# Editing an antibody against an XRE family regulator

The target was an XRE family transcriptional regulator from Burkholderiales, possibly just one domain of it.

Target sequence: MTANTTLRNRFGARVRELRKAQTGLSQEAFADKCGFVRSYMGKIETGKANPSLDSIQTIADALGVPVKTLFEEDGAEGAPSVQD

The starting antibody Fv: VH: DVQLQESGPSLVKPSQTLSLTCSVTGDSISSDAWSWIRKFPGNRLEYMGYVNDEGEEYYNPSLKSRISITRDTSKNQYYLDLNSVTTEDTATYYCANRQDTYWGQGTLVTVSA VL: DIVLTQSPATLSVTPGNSVSLSCRASQSIRGLLHWYQQKSHESPRLLIKYADTLESGIPSRFRGRGRGTRFRLSINSVETEDFGMYFCQQSKTEFRTFGGGTKLEIK

Folding the sequences together gives this model.
Amino acid sequence: MTANTTLRNRFGARVRELRKAQTGLSQEAFADKCGFVRSYMGKIETGKANPSLDSIQTIADALGVPVKTLFEEDGAEGAPSVQD
Amino acid sequence: DVQLQESGPSLVKPSQTLSLTCSVTGDSISSDAWSWIRKFPGNRLEYMGYVNDEGEEYYNPSLKSRISITRDTSKNQYYLDLNSVTTEDTATYYCANRQDTYWGQGTLVTVSA
Amino acid sequence: DIVLTQSPATLSVTPGNSVSLSCRASQSIRGLLHWYQQKSHESPRLLIKYADTLESGIPSRFRGRGRGTRFRLSINSVETEDFGMYFCQQSKTEFRTFGGGTKLEIK
């Protein structure tokens, strides 16, 4: 495991979370929707793959989310709150 | 051109099972997840649950003891069964795909003695 | 359970004026908040996805904003076709929940 493993793990966990919450699809059906080999989707979700930017865009499209949704963090980070 | 259409009885007696069918045309149900949502008098909306591409069922915890959502891929239909209904189950019932891109027209079901 | 609280419950407006509707979540839902319009005897119609993304075919007078726990839907220059119910919905959890709704009515 290298220094990039933490980002891959966070991304993989977010993809799995969004797949379940947004689509409800099994990992297999979601891989098919992305046009990915099914083992590759498993590696993405467990942080064992390094997906390209094109693969990230494909995942976002299949989820029906903006790409930024894949990287949003929970909680307050000093980001501005909505004002009136 | 995906279209969803709810069908079933408009009147159900208390303690009976409310059973609805959603017929889907324009796409196969086997590759997506499919939901039931209801709207009560007074305009409150409730997400009831869904069935996914493997036939796995996810239910709103408030309904979990009474609800079943199943599918028949050969008929391209999925179903709602709600057991032991009361007048509080009177609502308009909608079928929709999981991501809410396609909705049926809705069907009013009244639960009354 | 994530509770969505919409306010006000009813909003009276003269066509041509602008309005803003509020939705608050009981915990952070990041940007996983959606806005629906429902007119009498119709199915809900998706207006805005993921807080601020306008759905195809929806007029640009609709605008969404917010993240975390506070979200707003704005309608610039309300038209007569805009009157009806507006609901927010969260999709952070598999237990999707709706707000109680805001009725937009003619003043």

The site spanned helical residues around R14–T23, the G24–S26 loop and the start of the next helix, and the stretch from L63 into an acidic tail. Target residues are unprefixed, while H: and L: mark the binder's heavy and light chains, numbered sequentially along each. All structures and binding outcomes here were computer predictions, not measurements. Each design was built on, and compared with, the best design so far.

## H:A33S, L:R30T, L:G31Q

H:A33 rested against G24, and L:G31 grazed E72. L:R30 lay along R14 and E72–D74, forming salt bridges with E17 and D74. With these swaps, the binder was predicted to bind far less avidly. The serine hydrogen-bonded to T23's backbone and the glutamine to K68, but the threonine reached only E72. Losing the arginine's salt bridges probably outweighed those gains.

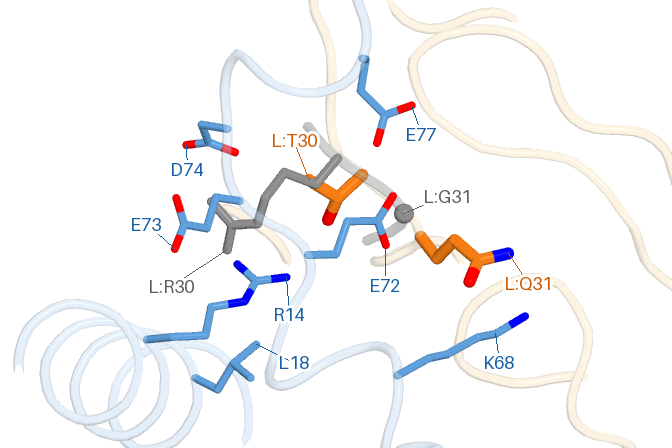
L:R30T and L:G31Q near R14, K68 and E72–D74, with old side chains gray, new ones orange and target residues blue. Throughout, dashed lines are the polar contacts of just the one model drawn; only those that persist from model to model count as bonds in the text.

## H:R98H, L:S28N, L:L32R, L:T93A

H:R98 touched T23 and hydrogen-bonded to A21's backbone, L:L32 contacted L18, and L:S28 and L:T93 brushed G75 and A21, respectively. In a word, the prediction was worse, and by a wide margin. The histidine kept only T23. L:R32 paired with E17 but sat near R14, a possible source of repulsion, and L:K92's salt bridge to D74 disappeared.

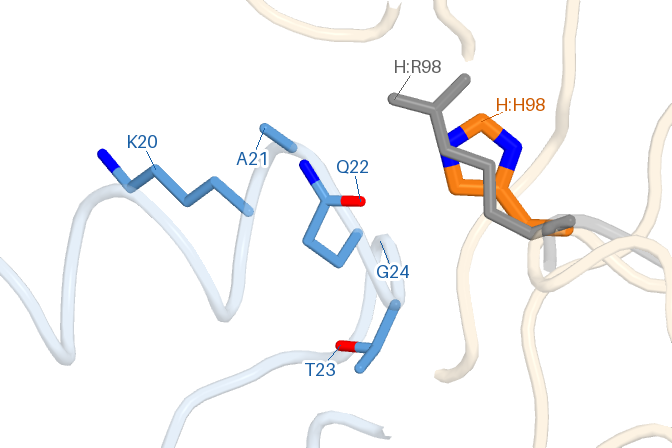
H:R98H beside K20–G24.

## H:N52A, L:Y50R, L:K92G

H:N52 hydrogen-bonded to G24's backbone, L:Y50 hydrogen-bonded to Q22 while lying against V65 and P66, and L:K92 paired with D74. Predicted binding worsened sharply. No reliable complex emerged, perhaps because anchors across the site changed at once.

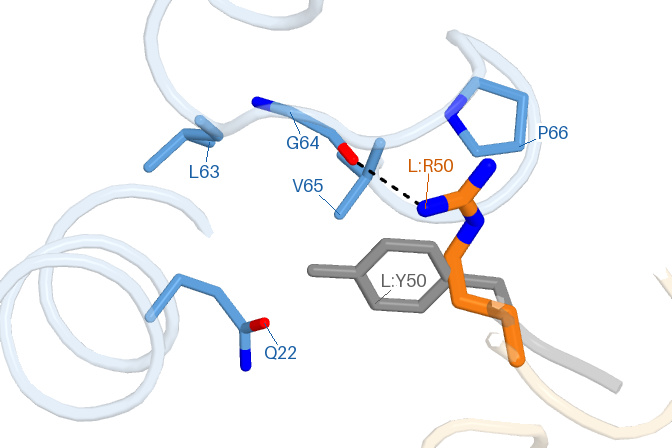
L:Y50R near Q22 and L63–P66.

## H:D32T, L:Y50D, L:D52W, L:S91F

H:D32 skimmed L25, L:D52 formed a salt bridge with K68, and both L:Y50 and L:S91 hydrogen-bonded to Q22. These swaps were predicted to make the binder hold the target much less well. L:D50 took over K68 and bonded to T69, while the tryptophan found no lasting partner. The phenylalanine met Q22 and V65, but neither new residue there hydrogen-bonded to Q22, a likely cost.

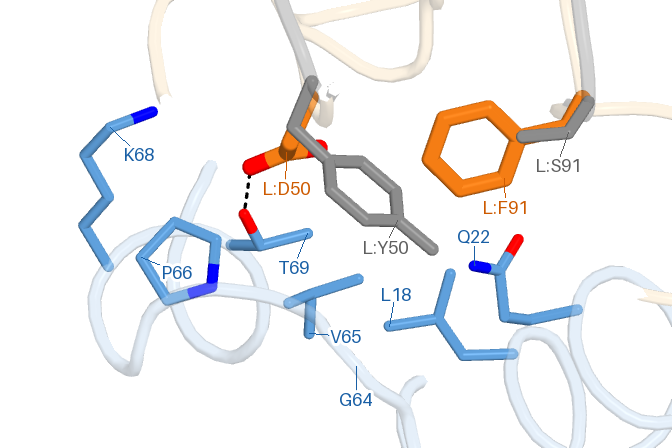
L:Y50D and L:S91F near Q22, V65, P66, K68 and T69.

## H:S31Y, H:Q99W, L:L32F

H:S31 grazed L25, and L:L32 contacted L18. H:Q99 lay against Q22 and T23 and hydrogen-bonded to L63's backbone. Predicted affinity trailed far behind that of the best design so far. The tryptophan met L63 and G64 without that bond. The phenylalanine added T69, but L:R30 lost touch with R14, E72 and E73, suggesting that extra bulk disturbed its loop.

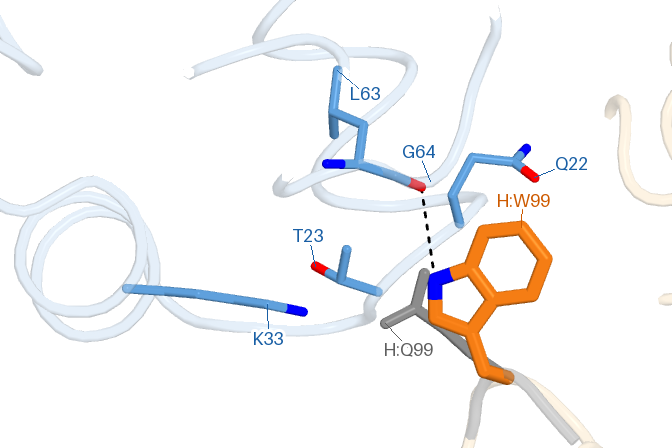
H:Q99W near Q22, T23, L63 and G64.

## H:D53L, L:S28Q, L:Y50E, L:S91N

H:D53 nestled against L25, S26 and A29, hydrogen-bonding to S26's backbone and side chain. L:S28 brushed G75, while L:Y50 and L:S91 held Q22. This version was expected to bind far less avidly. The complex could not be placed reliably. Leucine's side chain cannot hydrogen-bond, so the grip on S26 probably suffered along with that on Q22.

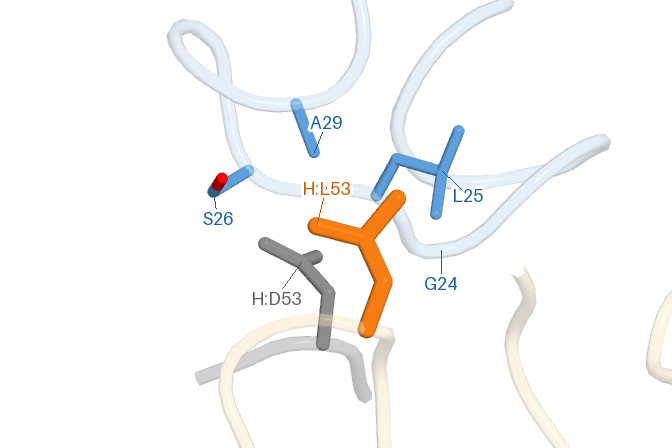
H:D53L laid onto the earlier design's pose beside G24–S26 and A29.

## H:S31I, H:R98D, L:L32R, L:S91T

The old residues touched L25 (H:S31, faintly), A21 and T23 (H:R98), L18 (L:L32) and Q22 (L:S91). Summed up briefly, the prediction was much worse. With no trustworthy arrangement to inspect, the cause was unclear, though aspartate may suit the uncharged A21–G24 surface poorly.

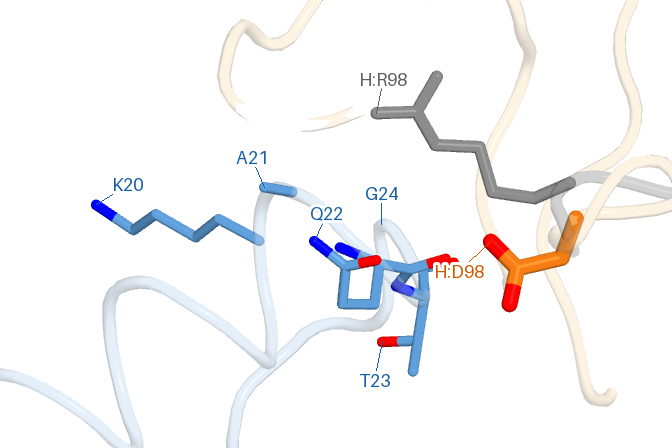
H:R98D laid onto the earlier design's pose beside K20–G24.

## L:G31I, L:Y50R, L:S91A

L:G31 grazed E72, L:Y50 covered Q22, V65 and P66, and L:S91 bonded to Q22 through both backbone and side chain. Computed binding worsened. The isoleucine reached P66, the arginine bonded to G64's backbone, and the alanine kept only its backbone bond to Q22. A looser hold on Q22 was again a plausible cause, alongside L:L32's lost contact with L18.

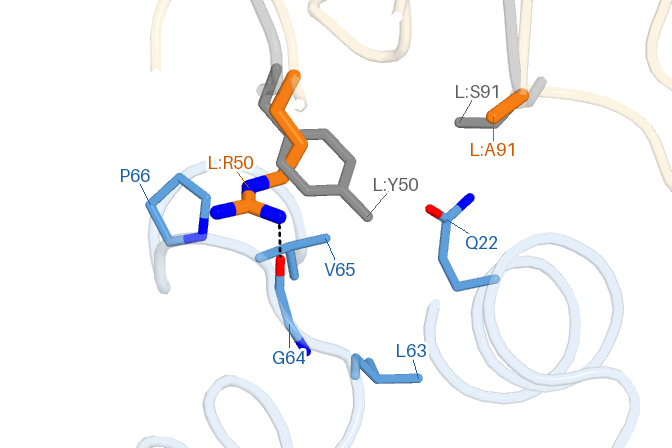
L:Y50R and L:S91A near Q22 and L63–P66.

## H:D32S, H:D53Y, L:Y50N

H:D32 skimmed L25, H:D53 held S26, and L:Y50 spanned Q22, V65 and P66. The swaps were predicted to make the binder much weaker. No dependable complex was found. Tyrosine may have been too bulky beside S26, and asparagine too small to replace the ring over V65 and P66.

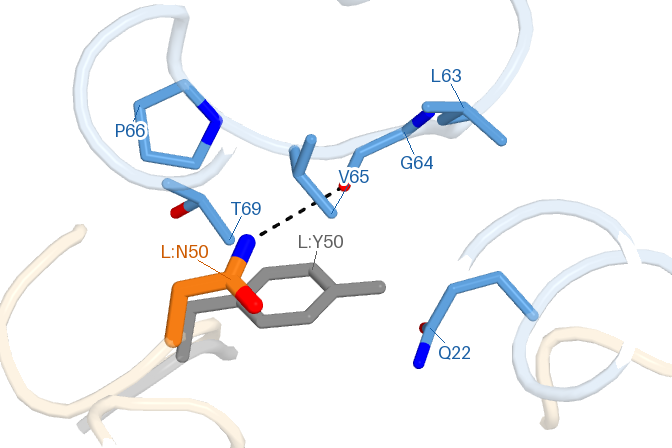
L:Y50N near Q22, L63–P66 and T69.

## H:D53E, L:H34N, L:E94F

H:D53 hydrogen-bonded to S26, while L:H34 brushed Q22 and L:E94 brushed K20 and A21. Modelled affinity fell far short of the best design so far. The glutamate kept all the aspartate's contacts, neither new light-chain residue engaged the target steadily, and L:K92 lost D74. These changes did not readily explain so large a drop.

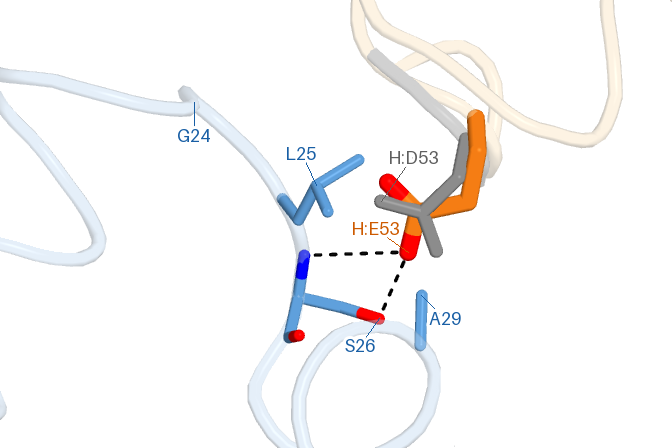
H:D53E beside G24–S26 and A29.

## H:D32Y, L:S28Q, L:K92Y

H:D32 and L:S28 had only glancing contact with L25 and G75, respectively, and L:K92 formed a salt bridge with D74. The resulting binder was predicted to bind less avidly. The first two positions stayed peripheral, while L:Y92 hydrogen-bonded to D74. A neutral hydroxyl was probably a poorer partner than lysine for this acidic patch.

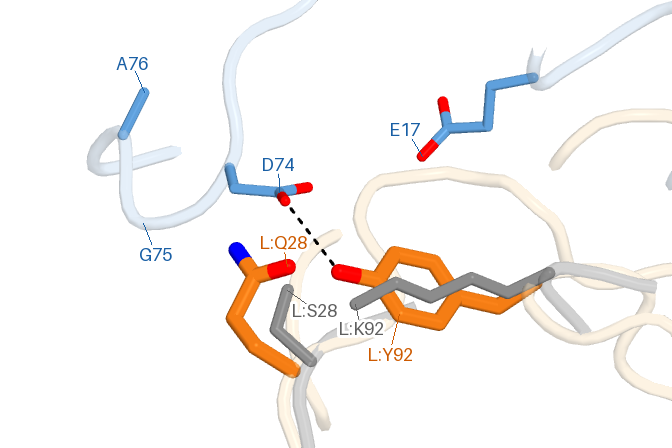
L:K92Y and L:S28Q near E17 and D74–A76.

## H:E54K, H:R98F, L:G31S

H:E54 touched S26 and sat near the like-charged E28, H:R98 engaged A21 and T23, and L:G31 grazed E72. In a word, the prediction was better, and this became the best design so far, with all three swaps carried forward. The lysine formed a salt bridge with E28, the phenylalanine spread across A21–G24, and the serine hydrogen-bonded to E72. Repulsion turned into attraction, broader packing and new polar bonds could each have helped, but none was tested alone.

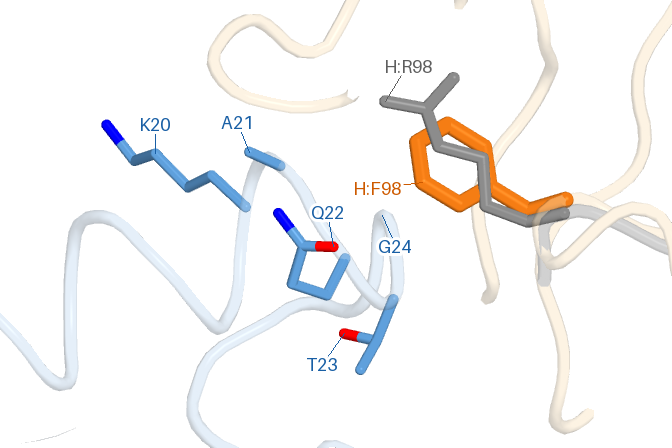
H:R98F beside K20–G24.

## H:D53Q, L:R30K, L:L32I

H:D53 held S26, L:R30 bridged E17 and D74, and L:L32 contacted L18. Predicted binding worsened greatly. The glutamine lost the bond to S26's backbone, the lysine formed neither salt bridge, and the isoleucine only brushed L18 and Q22. Exact shape apparently mattered here, beyond general chemical likeness.

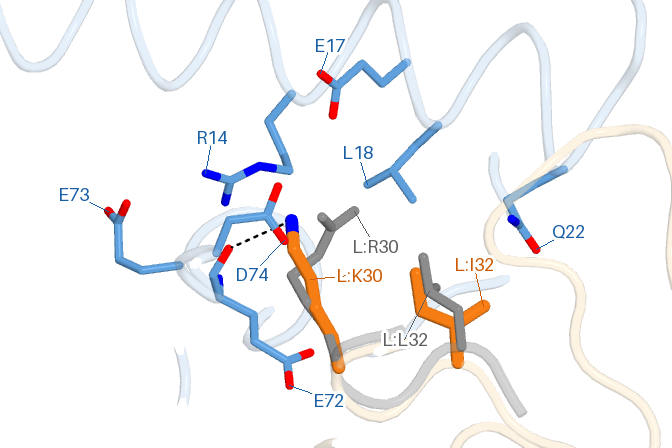
L:R30K and L:L32I near R14, E17, L18, Q22 and E72–D74.

## H:D32R, H:D53N, L:T93E

H:D32 skimmed L25, L:T93 skimmed A21, and H:D53 bonded to both parts of S26. These swaps were predicted to make the binder grip the target less well. The arginine and glutamate stayed marginal. The asparagine kept the backbone bond but lost S26's side chain and A29, perhaps because an amide accepts hydrogen bonds less strongly than a carboxylate.

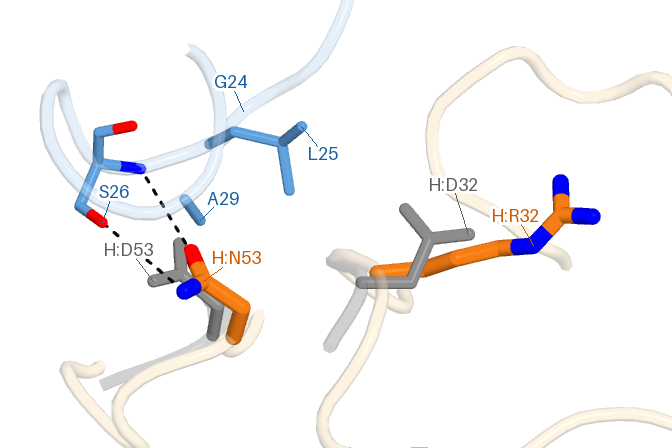
H:D53N and H:D32R near G24–S26 and A29.

## H:F98L, L:R30A, L:D52R

H:F98 covered A21–G24, L:R30 bridged E17 and D74, and L:D52 paired with K68. Computed affinity trailed that of the best design so far. The leucine touched only T23, the alanine only E72, and L:R52 put positive charge beside K68. Light-chain framework contacts with E77 and G78 also went. Reduced packing and poorer charge matching probably both contributed.

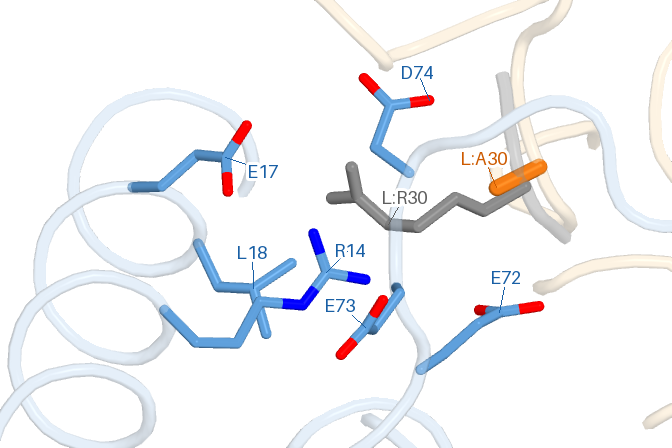
L:R30A near R14, E17, L18 and E72–D74.

## H:Y58N, L:T53V, L:F95I, L:R96K

H:Y58 and L:F95 had no lasting target contact, L:T53 grazed P66, and L:R96 hydrogen-bonded to A21's backbone. With these swaps, the binder was predicted to bind more avidly, so all were kept. The lysine merely brushed A21, the other three stayed as detached as before, and L:E94 settled against K20. The contacts did not explain the gain.

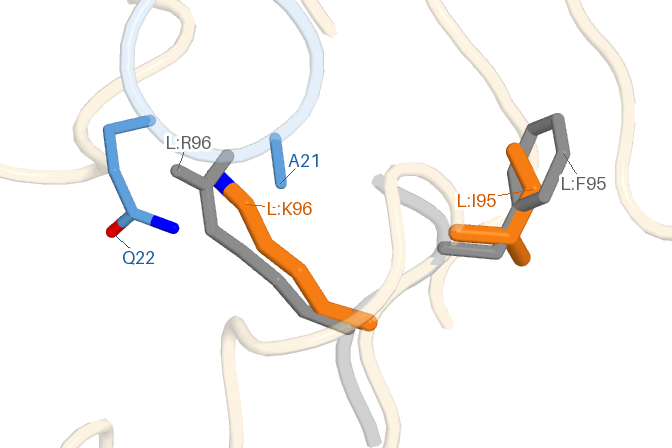
L:R96K and L:F95I near A21 and Q22.

## The resulting design

That last design was the best overall, with a confidently modelled interface and far better predicted binding than the start. It carried H:E54K, H:Y58N, H:R98F, L:G31S, L:T53V, L:F95I and L:R96K.

Final sequences: VH: DVQLQESGPSLVKPSQTLSLTCSVTGDSISSDAWSWIRKFPGNRLEYMGYVNDKGEENYNPSLKSRISITRDTSKNQYYLDLNSVTTEDTATYYCANFQDTYWGQGTLVTVSA VL: DIVLTQSPATLSVTPGNSVSLSCRASQSIRSLLHWYQQKSHESPRLLIKYADVLESGIPSRFRGRGRGTRFRLSINSVETEDFGMYFCQQSKTEIKTFGGGTKLEIK

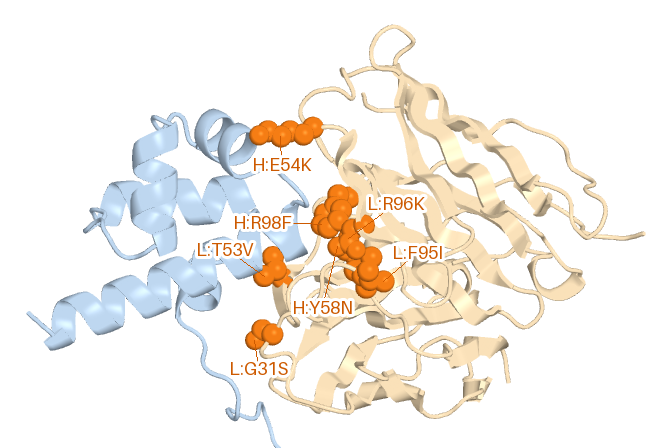
The whole final complex, with the target pale blue, the binder pale orange and the changed side chains as orange spheres.

## What this target wants

Because swaps always came in groups, preferences at single positions remain inferences. At the centre, the predictions favored hydrogen bonds to Q22 from L:Y50 and L:S91, with the tyrosine ring over V65 and P66. They also favored leucine at L:32 against L18, a broad aromatic face at H:98 over A21–G24, and a short hydrogen-bond acceptor, aspartate, at H:53 on S26.

Around the rim, they favored complementary charges: H:K54 for E28, L:D52 for K68, L:R30 for E17 and D74, and L:K92 for D74. A small polar serine at L:31 suited E72.

The predictions argued against giving up the Q22 bonds or those salt bridges, placing like charges beside E28 or K68, and adding bulk at L:32 or H:99. Even conservative swaps at H:53, L:30 and L:32 appeared only in designs predicted to bind less well.